Nanobody recognition of aminoglycoside N(6')-acetyltransferase type 1

Aminoglycoside N(6')-acetyltransferase type 1 is a bacterial enzyme that inactivates aminoglycoside antibiotics by acetylating them. The site considered here spans helix, strand and loop, and mixes charged side chains with exposed aromatic rings.

Target sequence: MDGITKDSIKTAKLMKQLWPQLTDKEAIDEVKRYTNGKNTAIFTEVENDTIVGLALCSLRFDYVEGCKYSPVGFLEGIIVDEEYRLKDIAKNLCTKCEEWAKNKGCKEFASDCTLTNTNSIRFHLNIGFQEANRIIHFKKKL

Starting nanobody: EVQLVESGGGVVQPGGSLRLSCVASRIALSLYPMAWYRQTPGNQRDWLATITRHGSTKYADSVKGRFTVSRDNAKNTVYLQMNSLRPEDTALYYCRDSTSDYWGQGTLVTVSS

The predicted pose of the binder on its target:
């Protein structure tokens, strides 16, 4: 019973929405790693016995842009099913990650997102993150 | 379980070069920053370099200009190119992803005349 549960399968499905490049096996393995790690955590929200959101967090001990302490609590990913986004679920999940990091002794909590994800930018700012840096990648074909 | 296997260490003369490799299993390296550390006997592990998932790099002052970190996400591998090696670079070298809670065995680099 302890190998694969239906909760793990549903959580892995949400994880693949967050990171579509993962295979099914890789997503299940990441759910297990976050669940079992000392320096990682996963939080889920359930509505009507269905997992509708998840957040993944970690302790980062090396360089984190804009931070000066170690370790830094880091929001590695957060996703809420489209049908449930009006219920503050993402804010609640992030708060759980922040409390987890604080209990681990972190003085800072960090995250990132792509510049084109304006909803994520607004979300982070609305819940108290401060923008630390922006990176634009350039290339030229020769 | 996550495994990180460092390799490529060896004995070189001062001024020489080595390329270290770090291969990860059961981790999608494309999701995470990767970092290199080194340790001499009796000391804490020192951070050397970090490469973000998108390829941006940061270096400790002691190695900036001499070491280059890179990644090949298709091979789940991170590299450390070490040039202009000095005797003080002698150490056991480790890699890790930024979310890992364990250390591998490391790979030994010895720089001696």

Residues are numbered sequentially along each chain, not by an antibody scheme. All structures and binding outcomes are computed, and experiments might show otherwise.

The starting nanobody is the first baseline, the best design so far, from which a mutant is made and against which it is judged. In CDR1, its Leu31 rests on target Trp19 and Leu22, Tyr32 hydrogen-bonds to target Glu30, Arg33 and Tyr34, and Pro33 lies against target Arg60. In CDR3, Ser98, Thr99 and Asp101 hydrogen-bond to target Asp62, Arg33 and the Lys38 backbone, respectively. Binder Trp47 and Lys58 meet target Tyr63.

1. The predicted affinity conferred by T50H and D101H trails that of the baseline. Binder position 50 only grazes the target with either side chain. His101 still lies against target Lys38 and Asn39 but lacks the aspartate's hydrogen bond to the Lys38 backbone. Nearby, binder Ser98 loses its bond to target Asp62 and Thr99 leaves target Glu76, suggesting a disturbance across CDR3.

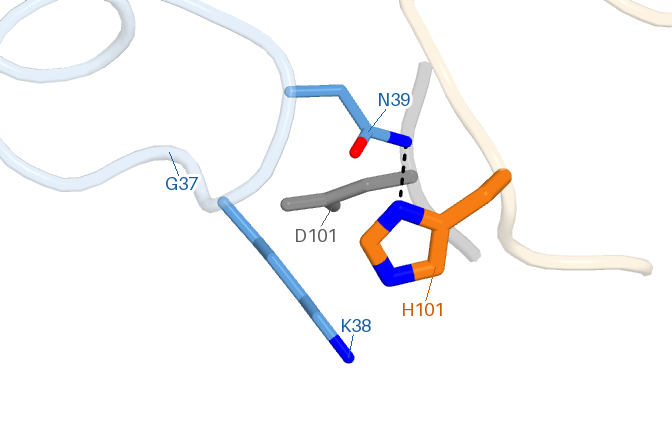
D101H beside target Gly37, Lys38 and Asn39, with the old side chain gray, the new one orange and target residues blue. Dashes in these pictures mark polar contacts in a single prediction; the text follows the consensus of the predictions, so the two can differ.

2. H54T with T99N marks a large predicted regression from the baseline. The mutant cannot be placed reliably on the target. Binder His54 only brushes target His137 in the baseline, whereas Thr99 bonds to target Arg33 and fits against Ser58 and Glu76. The more polar asparagine may suit that spot poorly, though the edits are not separated.

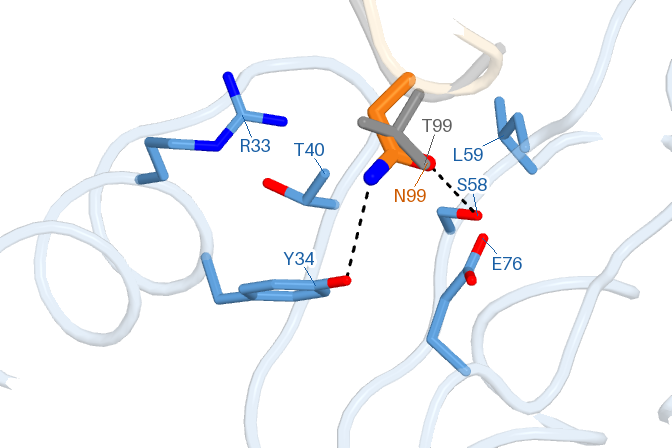
T99N among target Arg33, Tyr34, Ser58 and Glu76.

3. If I27M and L31Y are made, binding is predicted to be poorer. Binder Met27 stays peripheral, while Tyr31 keeps the leucine's contacts with target Trp19 and Leu22 and adds packing and a hydrogen bond at target Gln21. Binder Asp97 also gains a salt bridge to target Arg33. Binder Arg26 approaches the like-charged target Lys25, a possible cost, but otherwise the contacts do not explain the decline.

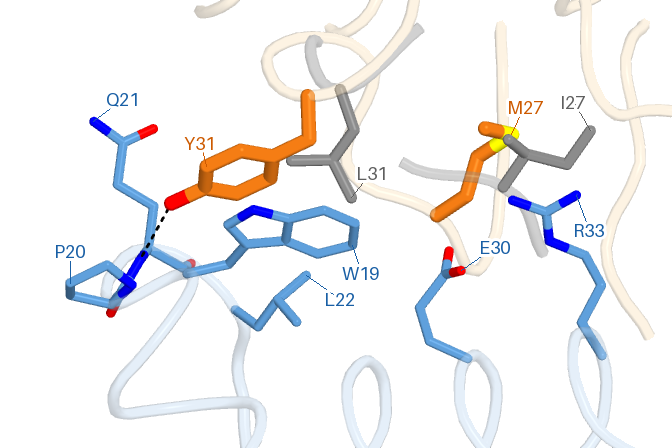
L31Y and I27M with target Trp19, Gln21, Leu22, Glu30 and Arg33.

4. With R26E and S98K in place, the binder is predicted to underperform the baseline by a wide margin. No dependable complex emerges. In the baseline, binder Arg26 has no steady partner, while Ser98 sits against target Arg60 and bonds to Asp62. A long, positive lysine could crowd and repel that arginine.

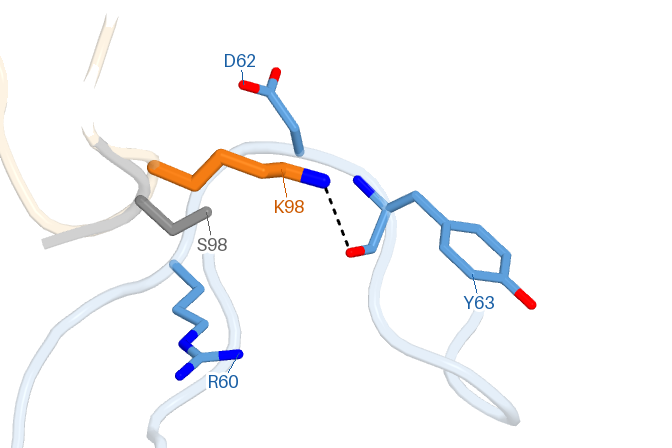
S98K beside target Arg60, Asp62 and Tyr63.

5. When it comes to Y32L and D101H, modelled binding gets much worse. The binder's position becomes uncertain, so only the old contacts offer clues. Leucine has no group to replace the hydrogen bonds from binder Tyr32 to target Glu30, Arg33 and Tyr34, and the aspartate that holds the target Lys38 backbone disappears at the same time.

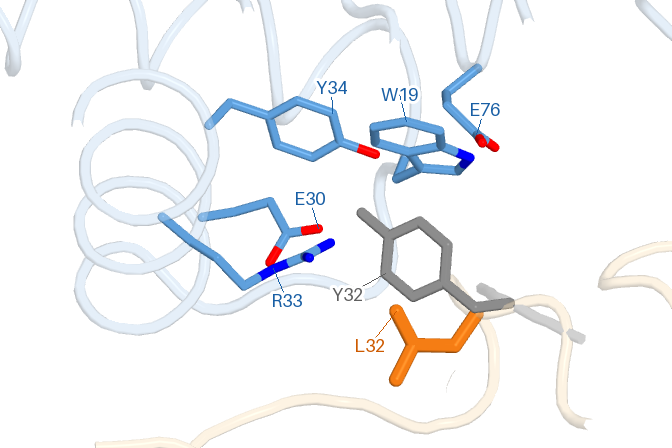
Y32L amid target Glu30, Arg33 and Tyr34.

6. For the A35L and D101R mutant, predicted binding deteriorates. Binder Leu35 touches target Asp62 as alanine does. Arg101 gives up the aspartate's hold on target Lys38 and merely skims Asn39, perhaps because a positive side chain is unwelcome beside lysine. CDR1 gains contacts with target Glu30 and Arg33, but CDR3 again loses its bond to target Asp62 and its packing on Glu76.

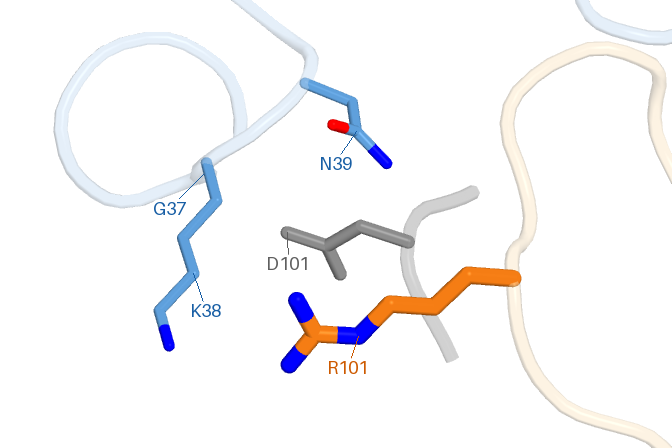
D101R near target Gly37, Lys38 and Asn39.

7. The computed affinity conferred by Y32L and R96P falls short of the baseline's. Binder Leu32 retains only a glancing contact with target Arg33 in place of the tyrosine's hydrogen-bond network, and Pro96 loses a faint contact with target Phe61. Binder Ser98 and Thr99 also lose their hydrogen bonds. Proline may distort CDR3, but its effect cannot be separated from the loss of the ring.

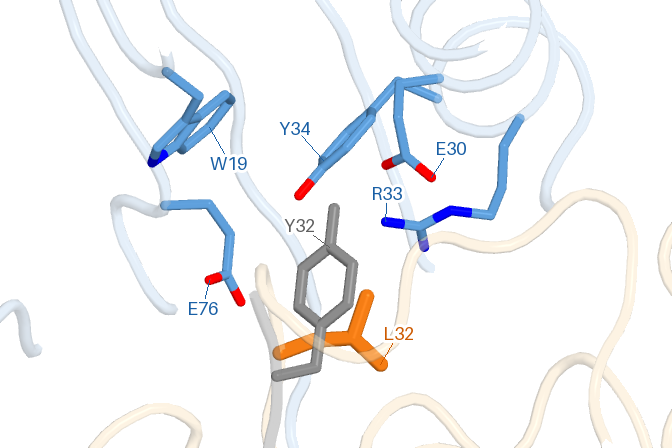
Y32L with target Trp19, Glu30, Arg33, Tyr34 and Glu76.

8. Y32F with T99F registers as a severe regression in predicted binding. No trustworthy arrangement is found. Phenylalanine at binder position 32 keeps the ring but lacks the hydrogen-bonding hydroxyl. At 99 it may be too bulky for the space threonine occupies beside target Ser58 and Glu76. Either edit, or both, could be responsible.

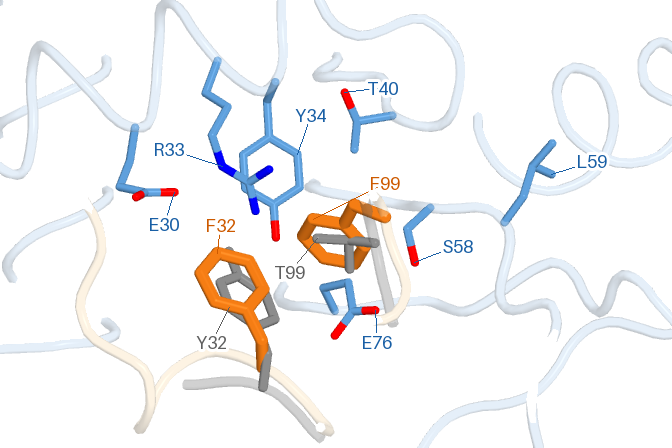
T99F and Y32F among target Glu30, Arg33, Tyr34, Ser58 and Glu76.

9. If L31I and T99I are made, binding is expected to be comparable, and the baseline stands. Binder Ile31 keeps target Trp19 but loses Leu22. Ile99 exchanges threonine's hydrogen bond for packing against target Arg33 and Tyr34, while retaining Glu76. Binder Ser30 and Tyr37 gain bonds to target Gln21 and Asp62, respectively. Position 99 seems to tolerate a nonpolar residue that is beta-branched like threonine.

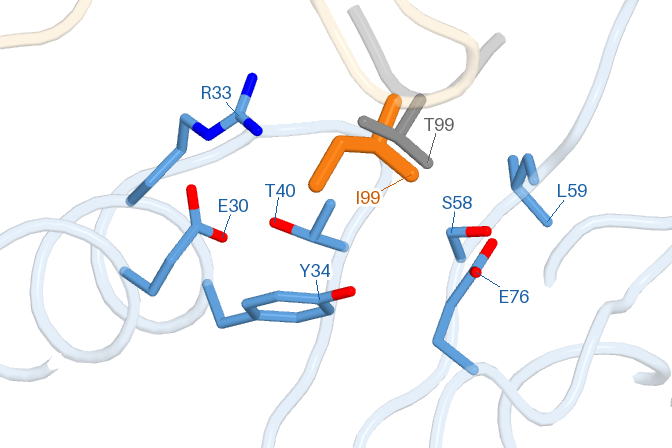
T99I beside target Arg33, Tyr34, Ser58 and Glu76.

10. With R26Q and A28G in place, the binder underperforms the baseline in the prediction. Binder Gln26 just reaches target Glu26, and Gly28 loses alanine's light touch on target Leu22. Such small contact changes do not explain the result, although glycine could make CDR1 more flexible and costlier to order.

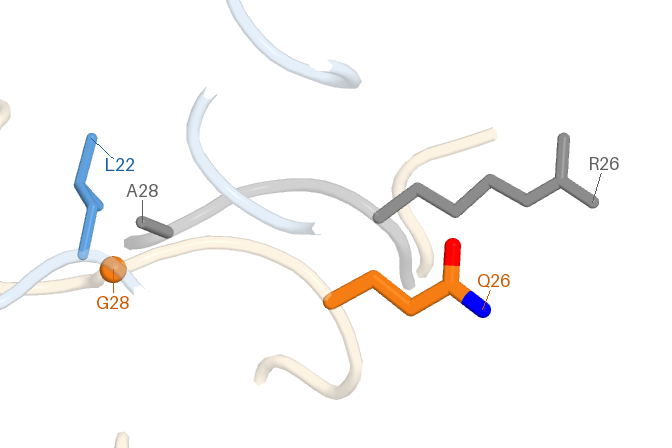
R26Q and A28G with target Leu22.

11. As for L31G and R96Y, computed binding gets far worse. The mutant has no well-defined placement. Glycine removes the binder side chain that covers target Trp19 and Leu22, plausibly forfeiting a hydrophobic anchor. Binder Arg96 hardly reaches target Phe61 in the baseline, but a tyrosine there might also matter by reshaping CDR3.

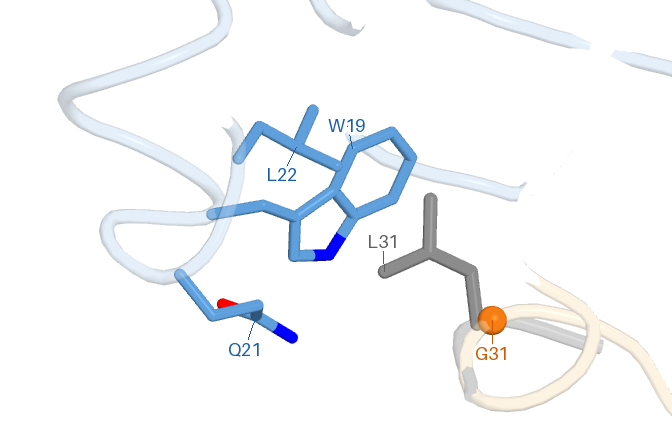
L31G, laid onto the earlier design's pose, with target Trp19, Gln21 and Leu22.

12. For the T50K and D101T mutant, binding is predicted to weaken. Binder Lys50 gains a hydrogen bond to the target Tyr63 backbone, while Thr101 abandons target Lys38 and Asn39 for Phe61. As in mutants 1 and 6, CDR3 loses its bond to target Asp62 and its packing on Glu76. The recurrence suggests that binder Asp101 helps position the loop.

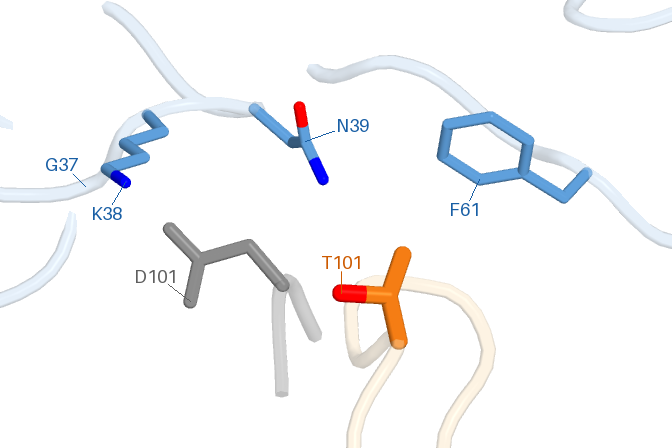
D101T near target Lys38, Asn39 and Phe61.

13. The predicted affinity conferred by S30T and P33L lags far behind the baseline's. The bound geometry is unresolved. In the baseline, binder Ser30 scarcely meets target Gln21, while Pro33 rests on target Arg60. Replacing proline frees the backbone and adds bulk, which could unsettle the neighboring binder residues Leu31 and Tyr32.

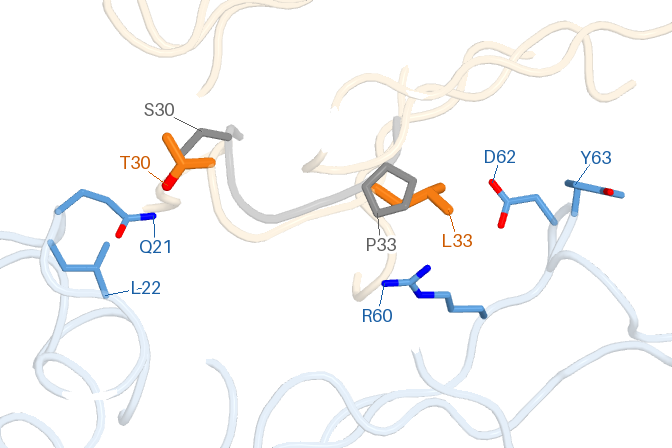
P33L and S30T with target Gln21, Leu22, Arg60 and Asp62.

14. H54Y with K58Y is a predicted improvement, and the mutant becomes the baseline. Where histidine only brushes the target, binder Tyr54 lies against target Thr114 and bonds through its own backbone to His137. Binder Tyr58 keeps the lysine's contact with target Tyr63 and adds a hydrogen bond to Glu65. A ring tipped with a hydroxyl seems well suited to this aromatic and acidic pair, though neither edit can claim the gain alone.

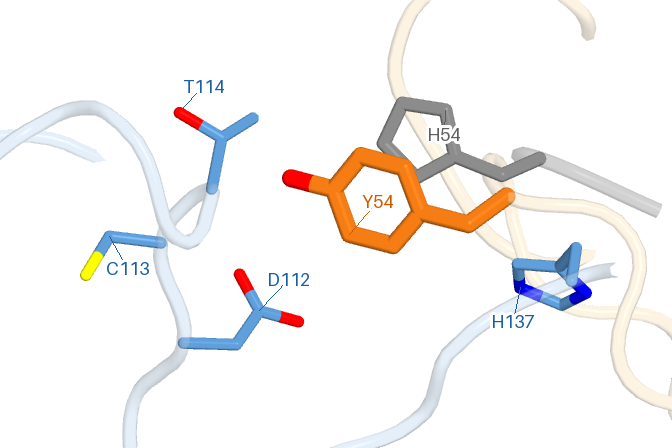
H54Y beside target Asp112, Cys113, Thr114 and His137.

15. If R53K and T99V are made, binding is expected to be better, and both edits join the baseline. Binder Lys53 has no steady partner, where arginine grazes target Trp19. Val99 preserves threonine's shape and its fit against target Ser58 and Glu76, without the hydrogen bonds to Arg33. Binder Arg26 and Asp97 form salt bridges with target Glu26 and Arg33, respectively, while Tyr54 loses its recent contacts. The new charge pairs may outweigh the losses, but the contacts give no clear answer.

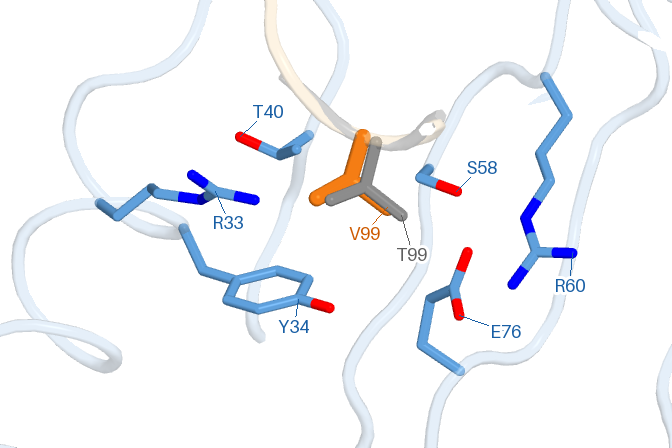
T99V among target Arg33, Tyr34, Ser58 and Glu76.

16. With Y32H and S100Q in place, the binder is predicted to outperform the baseline, and both edits are kept. Binder His32 retains the hydrogen bond to target Glu30 but sheds the tyrosine's other contacts. The longer Gln100 lies along target Arg33, which serine hardly reaches. The binder shifts, bringing its Arg26 backbone and Ile27 onto target Arg33 and breaking the salt bridge to Glu26. The benefit may come from this reseating as much as from either side chain.

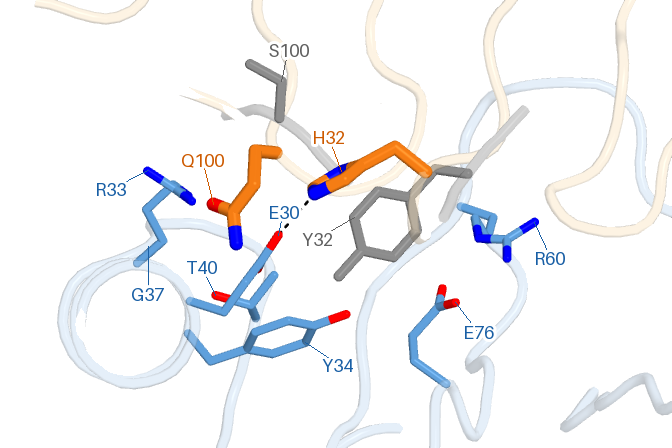
Y32H and S100Q with target Glu30, Arg33, Tyr34 and Glu76.

Mutant 16 is the best design overall, carrying Y32H, R53K, H54Y, K58Y, T99V and S100Q. Its predicted binding is far better than that of the starting nanobody, and its interface is modelled with confidence.

Final sequence: EVQLVESGGGVVQPGGSLRLSCVASRIALSLHPMAWYRQTPGNQRDWLATITKYGSTYYADSVKGRFTVSRDNAKNTVYLQMNSLRPEDTALYYCRDSVQDYWGQGTLVTVSS

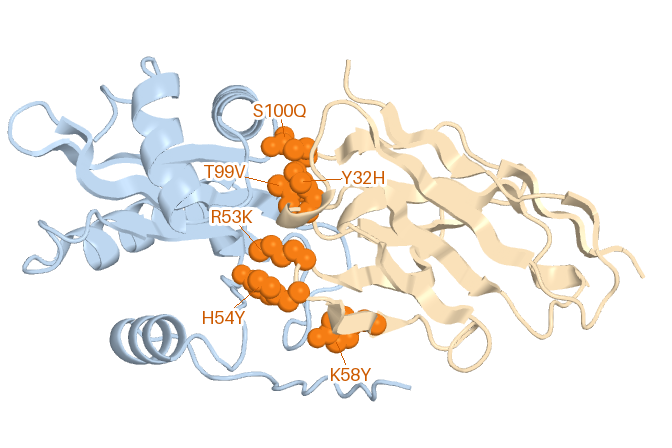
The whole final complex, with the target pale blue, the binder pale orange and side chains that differ from the start as orange spheres.

In the binder's CDR1, the predictions favor an aliphatic residue at 31 over target Trp19 and Leu22, a hydrogen-bonding ring at 32 facing target Glu30, and proline at 33 against target Arg60. In CDR2, they favor tyrosines at 54 and 58, the first on target Asp112 to Thr114 and the second joining binder Trp47 on target Tyr63. In the final arrangement, binder Lys53 pairs with target Glu76 and Asp112, despite the nearby Arg60.

In CDR3, they favor a compact, beta-branched residue at 99 and glutamine at 100 against target Arg33. A small hydrogen-bond donor at 98 joins binder Tyr37 and Arg96 around target Asp62. Aspartate appears worth keeping at 101, although it is not among the final contacts.

The predictions disfavor mutants with glycine or tyrosine at binder position 31, leucine or phenylalanine at 32, leucine at 33, lysine at 98, or asparagine or phenylalanine at 99. Because every edit is tested with a partner, each of these preferences remains an inference.